Researcher: The target is a nuclease, and the binder is a helical minibinder of 67 residues.

Target sequence: MSRAYYRKRSEATEQERVINWATFYAKDFPELDLLHHIPNGGSRNQLEAANLKRQGVKAGVPDLCLPVARNGKHGLYVEMKWGKNKTTEKQDWWLEQLRQQGYETAVCWTAEEAMDTIAGYLGVVEQTGRKVEE

Starting binder: MSREERHALMLELAARIEAAVEGGDLEELARLIREAAAAVESTGRDFFKLLLVFLFRSYERTREAQQ

This is the structural model for those sequences.
């Protein structure tokens, strides 16, 4: 098994899986190149954290943004979670504000859930994916 | 399917897809297409629909490159 398979799963590993997935499939789905992480705090280096806050990092902003318009929405924001962790009050406030501004939002506890949400938002359909006869 | 089983499957499929594309392995791509199609039928998840579209396109590109 690979080293990545034995890593203890966490919010960080799931987020990395989503980003890696988007990078790989962007070859055929270019909108996925726009998926990006929004830093929202959490640096263990106190000096670095203070600098980022002065530069506009805000606690509670969702972890991922896909700035691709679909179905009348201006884009998709995804908050990554893991295990039994719940959204914080700041995260709930951000999600509601984004919805009010015409963005789609989601909270996802696994990479699989996030990938499914992003694929659904983009509206990938089988009209171009005929079966290959073997 | 448990969370751990789905995660393991996700990692396995990702590795197989990458290797099959890099190696130009039409037979493995065809197997992956069948697996993805079965997953779409059984689950309906958009994740597998995206995989299926990608695999069809990869198969066609690989086939054309080998002609």
């Amino acid at each position: 098994m690979s080293r990545a398979y034995y890593r203890k799963r966490s919010e960080a590993t799931e987020q990395e899986r989503v980003i890696n997935w988007a990078t790989f499939y962007a070859k055929d789905f270019p909108e996925l190149d726009l998926l990006h992480h929004i830093p929202n705090g959490g640096s263990r280096n106190q000096l670095e954290a203070a600098n980022l806050k002065r530069q506009g990092v805000k606690a509670g902003v969702p972890d991922l943004c896909l700035p691709v318009a679909r179905n009348g929405k201006h884009g998709l924001y995804v908050e990554m979670k893991w295990g039994k962790n719940k959204t914080t009050e700041k995260q709930d406030w951000w999600l509601e504000q984004l919805r009010q501004q015409g963005y789609e939002t989601a909270v996802c506890w696994t990479a699989e859930e996030a990938m499914d949400t992003i694929a659904g938002y983009l509206g990938v359909v089988e009209q171009t994916g005929r079966k290959v006869e073997e | 399917m448990s969370r751990e089983e789905r995660h393991a499957l996700m990692l396995e499929l990702a590795a197989r897809i990458e290797a099959a594309v890099e190696g130009g392995d039409l037979e493995e791509l065809a197997r992956l297409i069948r697996e993805a199609a079965a997953a779409v039928e059984s689950t309906g998840r958009d994740f597998f629909k995206l995989l299926l579209v990608f695999l069809f396109r990869s198969y066609e590109r690989t086939r054309e490159a080998q002609q």

Where is the site?

Modeller: It is mostly helical. Target W21, F24, Y25 and F29 form an aromatic patch, with acidic D28 and D116 nearby. All structures and binding outcomes here are computed, not measured. Each mutant is compared with the parent sequence, meaning the best design so far.

Researcher: Binder V53, in helix 3, rests against target F29 and V124. True or false: V53L boosts predicted affinity.

Modeller: False; predicted affinity drops sharply, and no reliable bound arrangement emerges. Leucine is also hydrophobic, but may reach too far for this space.

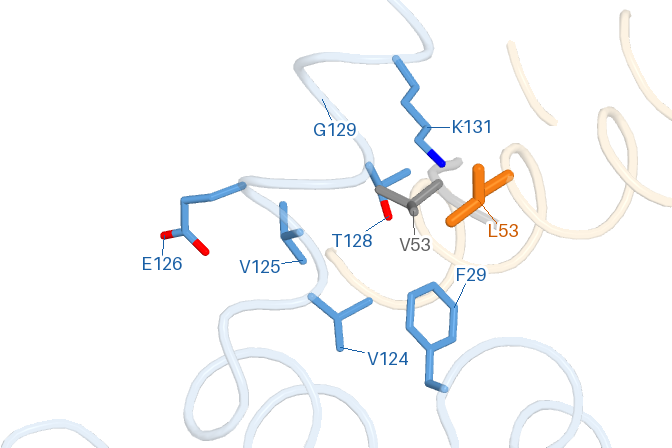
V53L with target F29, V124, V125 and T128, showing the old side chain in gray, the new in orange and target residues in blue. Throughout, dashed lines are the polar contacts of just the one model drawn; only those that persist from model to model count as bonds in the text.

Researcher: Next door, binder F54 touches target F24, Y25 and D28. In which direction does F54W push binding?

Modeller: Steeply downward in the prediction, leaving the binder's placement uncertain. The larger indole ring probably fits poorly among the target's aromatics.

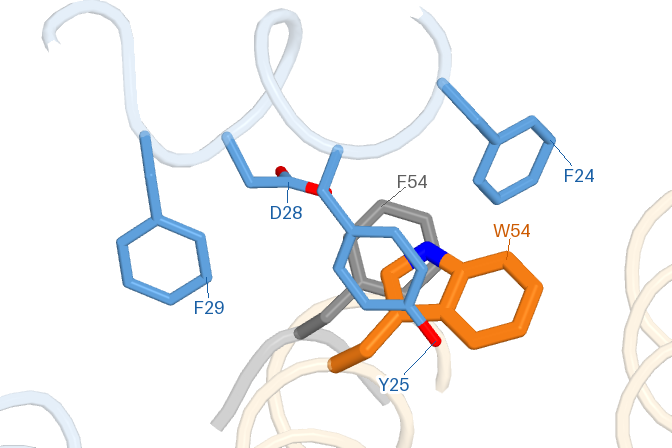
F54W with target F24, Y25, D28 and F29.

Researcher: Binder E18, in helix 1, lies against target F24. True or false: E18L weakens predicted binding.

Modeller: True, it is predicted to be much weaker, with no dependable complex. Leucine beside a phenyl ring seems reasonable, so the contact doesn't explain this.

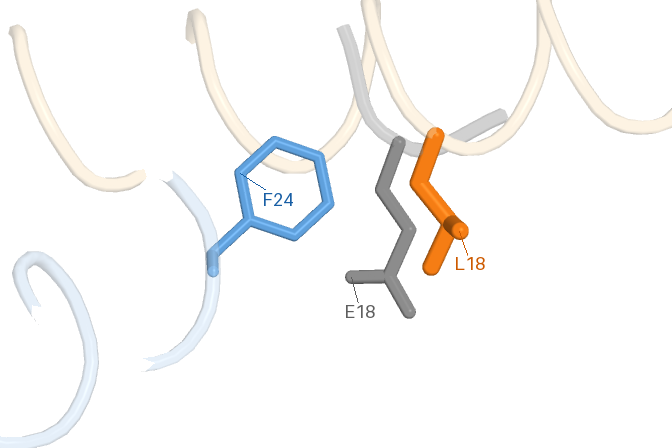
E18L laid onto the parent's pose, with target F24.

Researcher: Binder E4, early in helix 1, has no consistent target contact. How does E4W compare with the parent sequence?

Modeller: It matches it closely in predicted affinity and is not kept. Tryptophan finds no steady partner either. The binder shifts, its A14 meeting target F24 and its M10 leaving target E112.

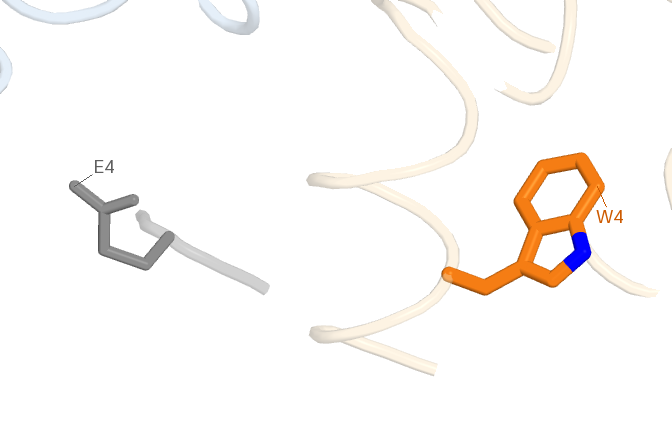
E4W with the old binder laid onto the new pose and no target residue close enough to draw.

Researcher: Binder R61, late in helix 3, forms a salt bridge with target D28. Does R61W make a better binder?

Modeller: No, a far worse one by prediction, without a settled placement. Tryptophan cannot supply the charge pairing, and its bulk might also interfere.

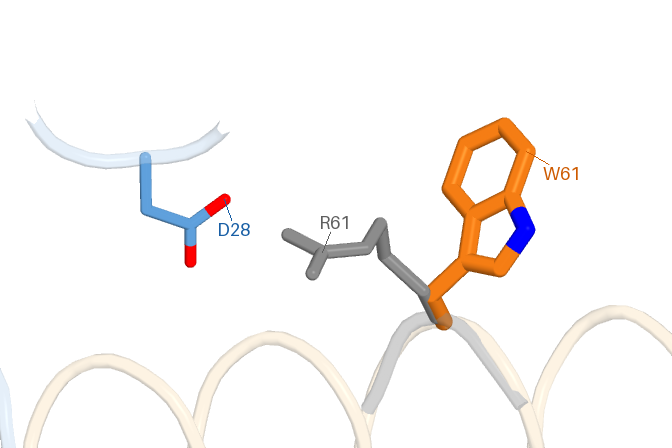
R61W laid onto the parent's pose, with target D28.

Researcher: R61V replaces the same bridging arginine with a small side chain. Tag it better, worse or tie.

Modeller: Worse, by a wide predicted margin, again with no trustworthy complex. Since small and large both fail, the lost charge is a likelier cause than bulk.

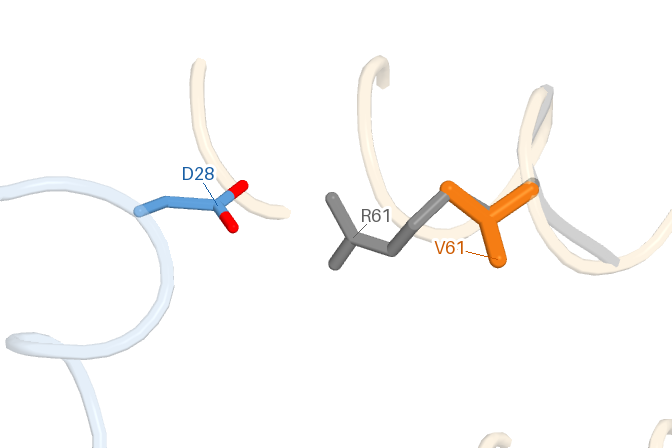
R61V laid onto the parent's pose, with target D28.

Researcher: Binder R45, in the loop before helix 3, contacts target D116. True or false: R45D raises predicted affinity.

Modeller: False; computed affinity falls a long way, and the binding mode is unresolved. Aspartate is probably repelled by target D116 and the nearby E112 and E113.

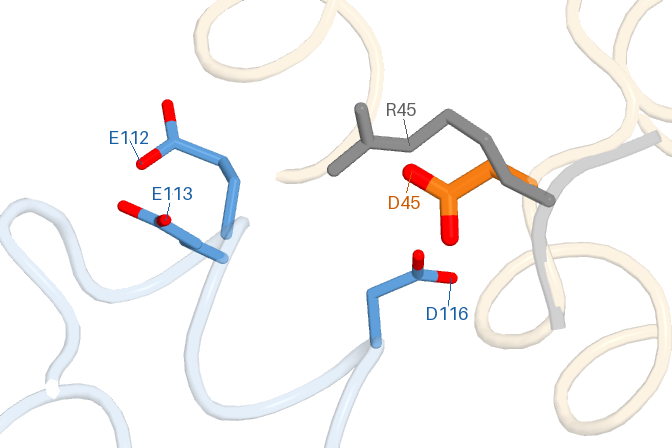
R45D laid onto the parent's pose, with target E112, E113 and D116.

Researcher: Binder L11, in helix 1, leans on target Y5 and R17. Which way does L11V push binding?

Modeller: Upward, as modelled, so V11 enters the parent sequence. Valine only grazes target R17. Leucine may be an awkward match for this polar area, though reduced contact alone doesn't explain the gain.

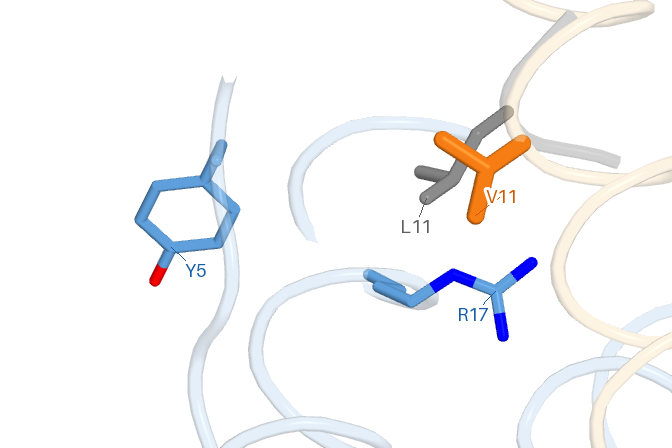
L11V with target Y5 and R17.

Researcher: Binder R61 now touches target K27 while bridging to D28. True or false: R61L weakens predicted binding.

Modeller: True, the predicted loss is large, and no clear pose remains. Leucine can mimic part of arginine's hydrocarbon stem, which again suggests that the charged tip matters.

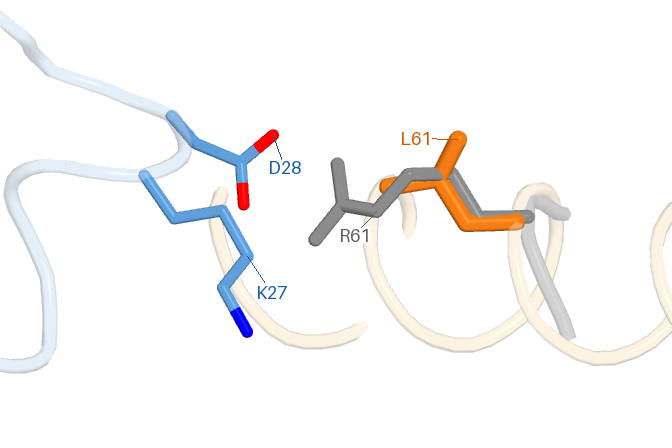
R61L laid onto the parent's pose, with target K27 and D28.

Researcher: Binder I17, in helix 1, just brushes target F24 and Y25. How does I17F compare with the parent sequence?

Modeller: It falls far short in predicted affinity, with no reliable contacts to read. A rigid ring may crowd the target's aromatics or disturb the binder's own packing.

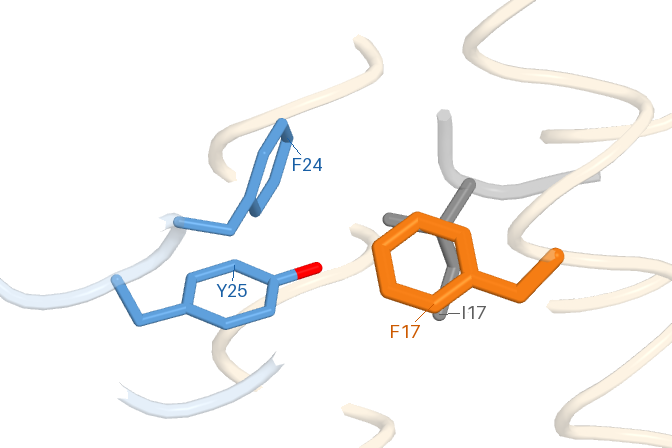
I17F with target F24 and Y25.

Researcher: Binder F47, in helix 3, nestles against target W21, M115 and D116, and its backbone hydrogen-bonds to D116. Does F47D make a better binder?

Modeller: No, it is predicted to be much worse and cannot be placed with confidence. The replacement likely sacrifices hydrophobic burial while setting a negative charge beside target D116.

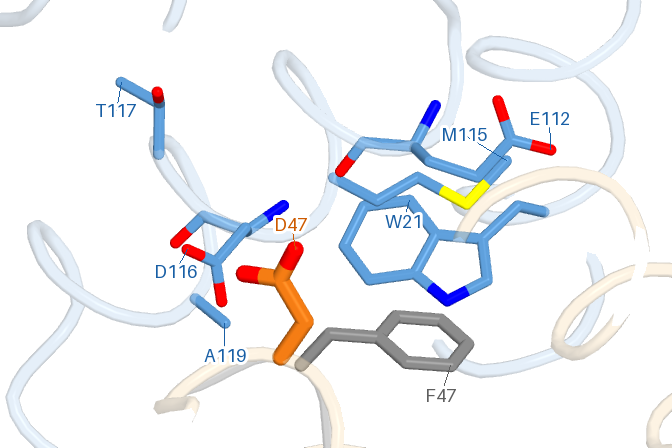
F47D laid onto the parent's pose, with target W21, M115 and D116.

Researcher: Binder K49, also in helix 3, touches target V125. Is K49R better, worse or a tie?

Modeller: Far worse in the prediction, with no convincing complex. The charge is unchanged, so arginine's broader tip may be responsible, but the contacts give no clear explanation.

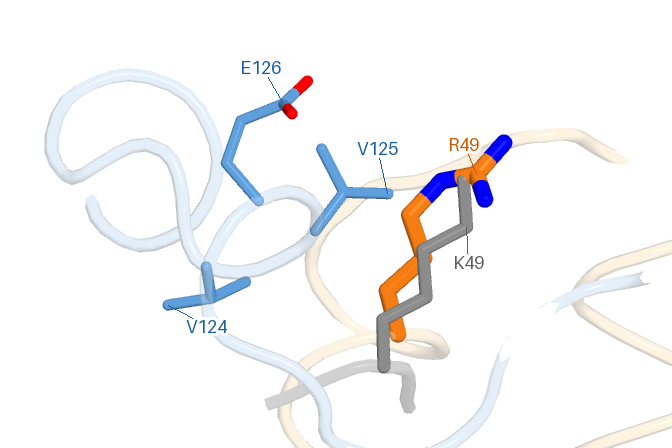
K49R with target V124, V125 and E126.

Researcher: Binder D46 starts helix 3 and contacts target A119, G120 and V125. Its backbone hydrogen-bonds to target D116, whose negative charge lies close to its own. True or false: D46P boosts predicted affinity.

Modeller: True, predicted affinity rises, and P46 joins V11 in the parent sequence. Proline sits against target D116, A119 and G120. Relief of repulsion plausibly outweighs the lost hydrogen bond, and proline is generally comfortable at the start of a helix.

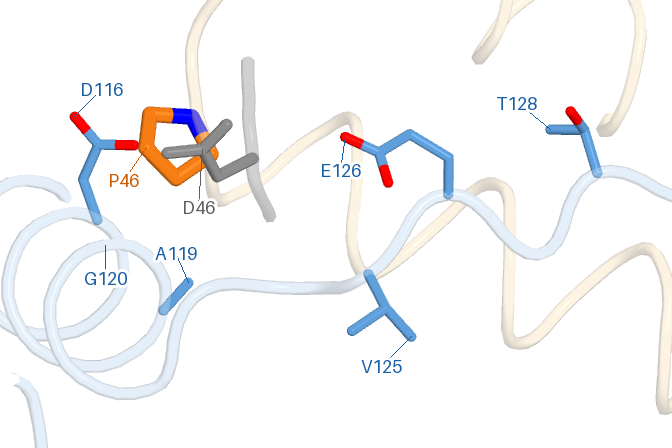
D46P with target D116, A119, G120 and V125.

Researcher: Binder R57, in helix 3, lies against target D28, forms a salt bridge with it, and hydrogen-bonds to its backbone and to target Q127. In which direction does R57Y push binding?

Modeller: Far downward, as computed, leaving no well-defined pose. Tyrosine lacks the positive charge and probably cannot reproduce that polar network.

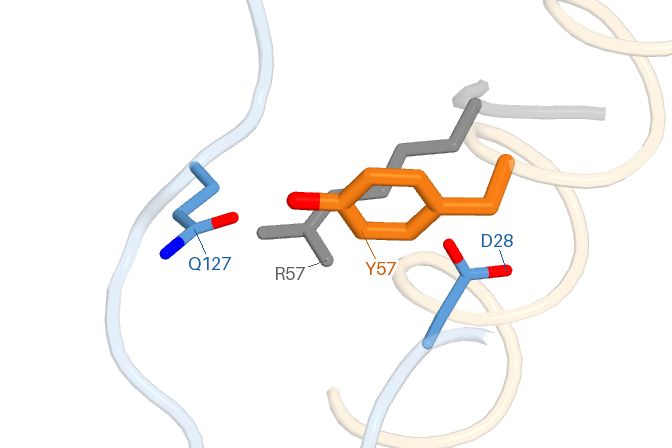
R57Y laid onto the parent's pose, with target D28 and Q127.

Researcher: Binder P46 contacts target D116, A119 and G120. True or false: P46H weakens predicted binding.

Modeller: True, modelled binding is much weaker and the placement doubtful. Target alanine and glycine allow a close approach, which may leave too little room for histidine's ring.

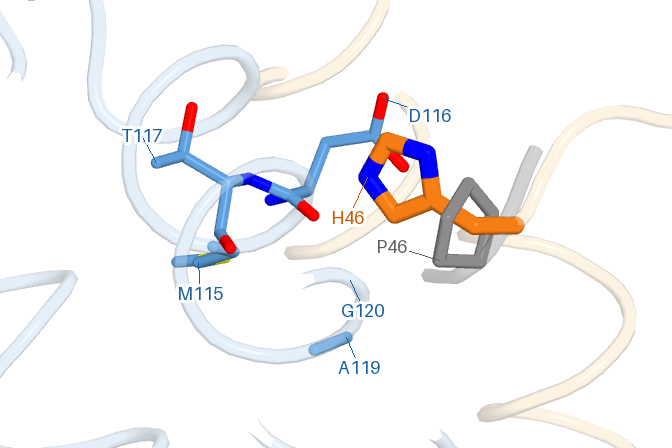
P46H laid onto the parent's pose, with target D116, A119 and G120.

Researcher: Binder V11 has no persistent target contact in the current parent sequence. How does the V11R mutant compare?

Modeller: It outperforms the parent in predicted affinity, and R11 is carried forward. Arginine lies along target R17 and E112 and forms a salt bridge with E112, while binder K49 regains its contact with target V125. The bridge probably outweighs the like charge of nearby target R9, and neither leucine nor valine can offer it.

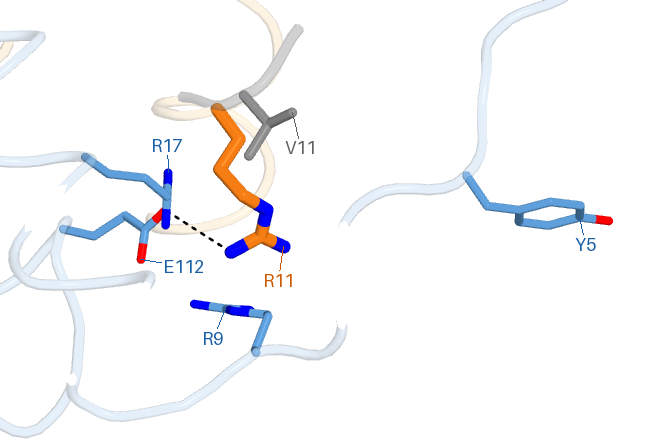
V11R with target Y5, R9, R17 and E112.

Researcher: With R11 in place, binder P46 touches target A119 and G120. Does P46H make a better binder in this setting?

Modeller: No, the prediction is far worse, with no secure placement. The new salt bridge apparently cannot offset histidine's bulk or the loss of proline's rigidity.

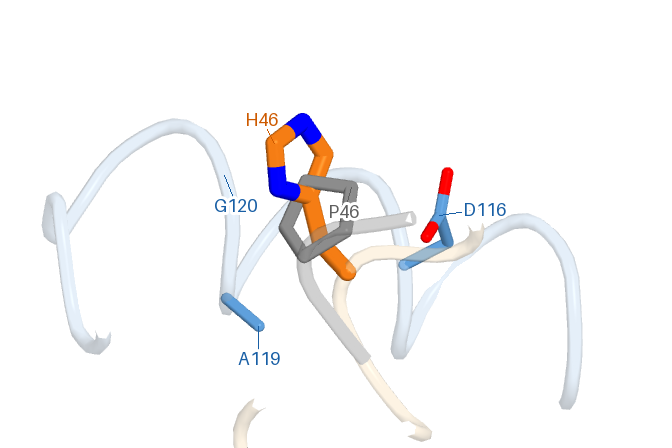
P46H in the R11 binder, with target D116, A119 and G120.

Researcher: Which design is best overall?

Modeller: The one carrying L11R, reached by way of valine, and D46P. It is predicted to bind far better than the start, with a confidently modelled interface.

Final sequence: MSREERHALMRELAARIEAAVEGGDLEELARLIREAAAAVESTGRPFFKLLLVFLFRSYERTREAQQ

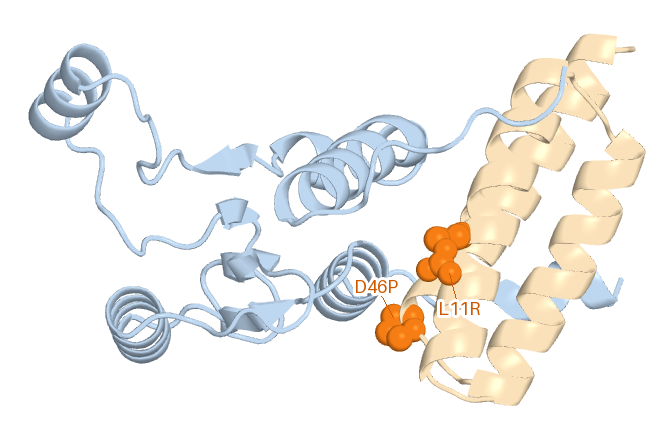
The whole final complex, with the target pale blue, the binder pale orange and the changed side chains, R11 and P46, as orange spheres.

Researcher: What does this target want from a binder?

Modeller: The predictions favor a closely fitted hydrophobic face on helix 3. Binder F47, L50, L51, V53 and F54 cover the target's aromatic patch, with phenylalanine preferred at 47 and 54 and valine at 53. The case for the two leucines rests on contacts alone.

Around that face, they favor arginines paired with target acids: binder R11 with E112, R45 with D116, and both R57 and R61 with D28. Binder position 46 does best with compact, uncharged proline. Binder E18 and K49 are also worth keeping, for less clear reasons.

They disfavor extra bulk at binder positions 17, 46, 53 and 54, negative charge near target D116, and uncharged replacements for the arginines that hold target D28.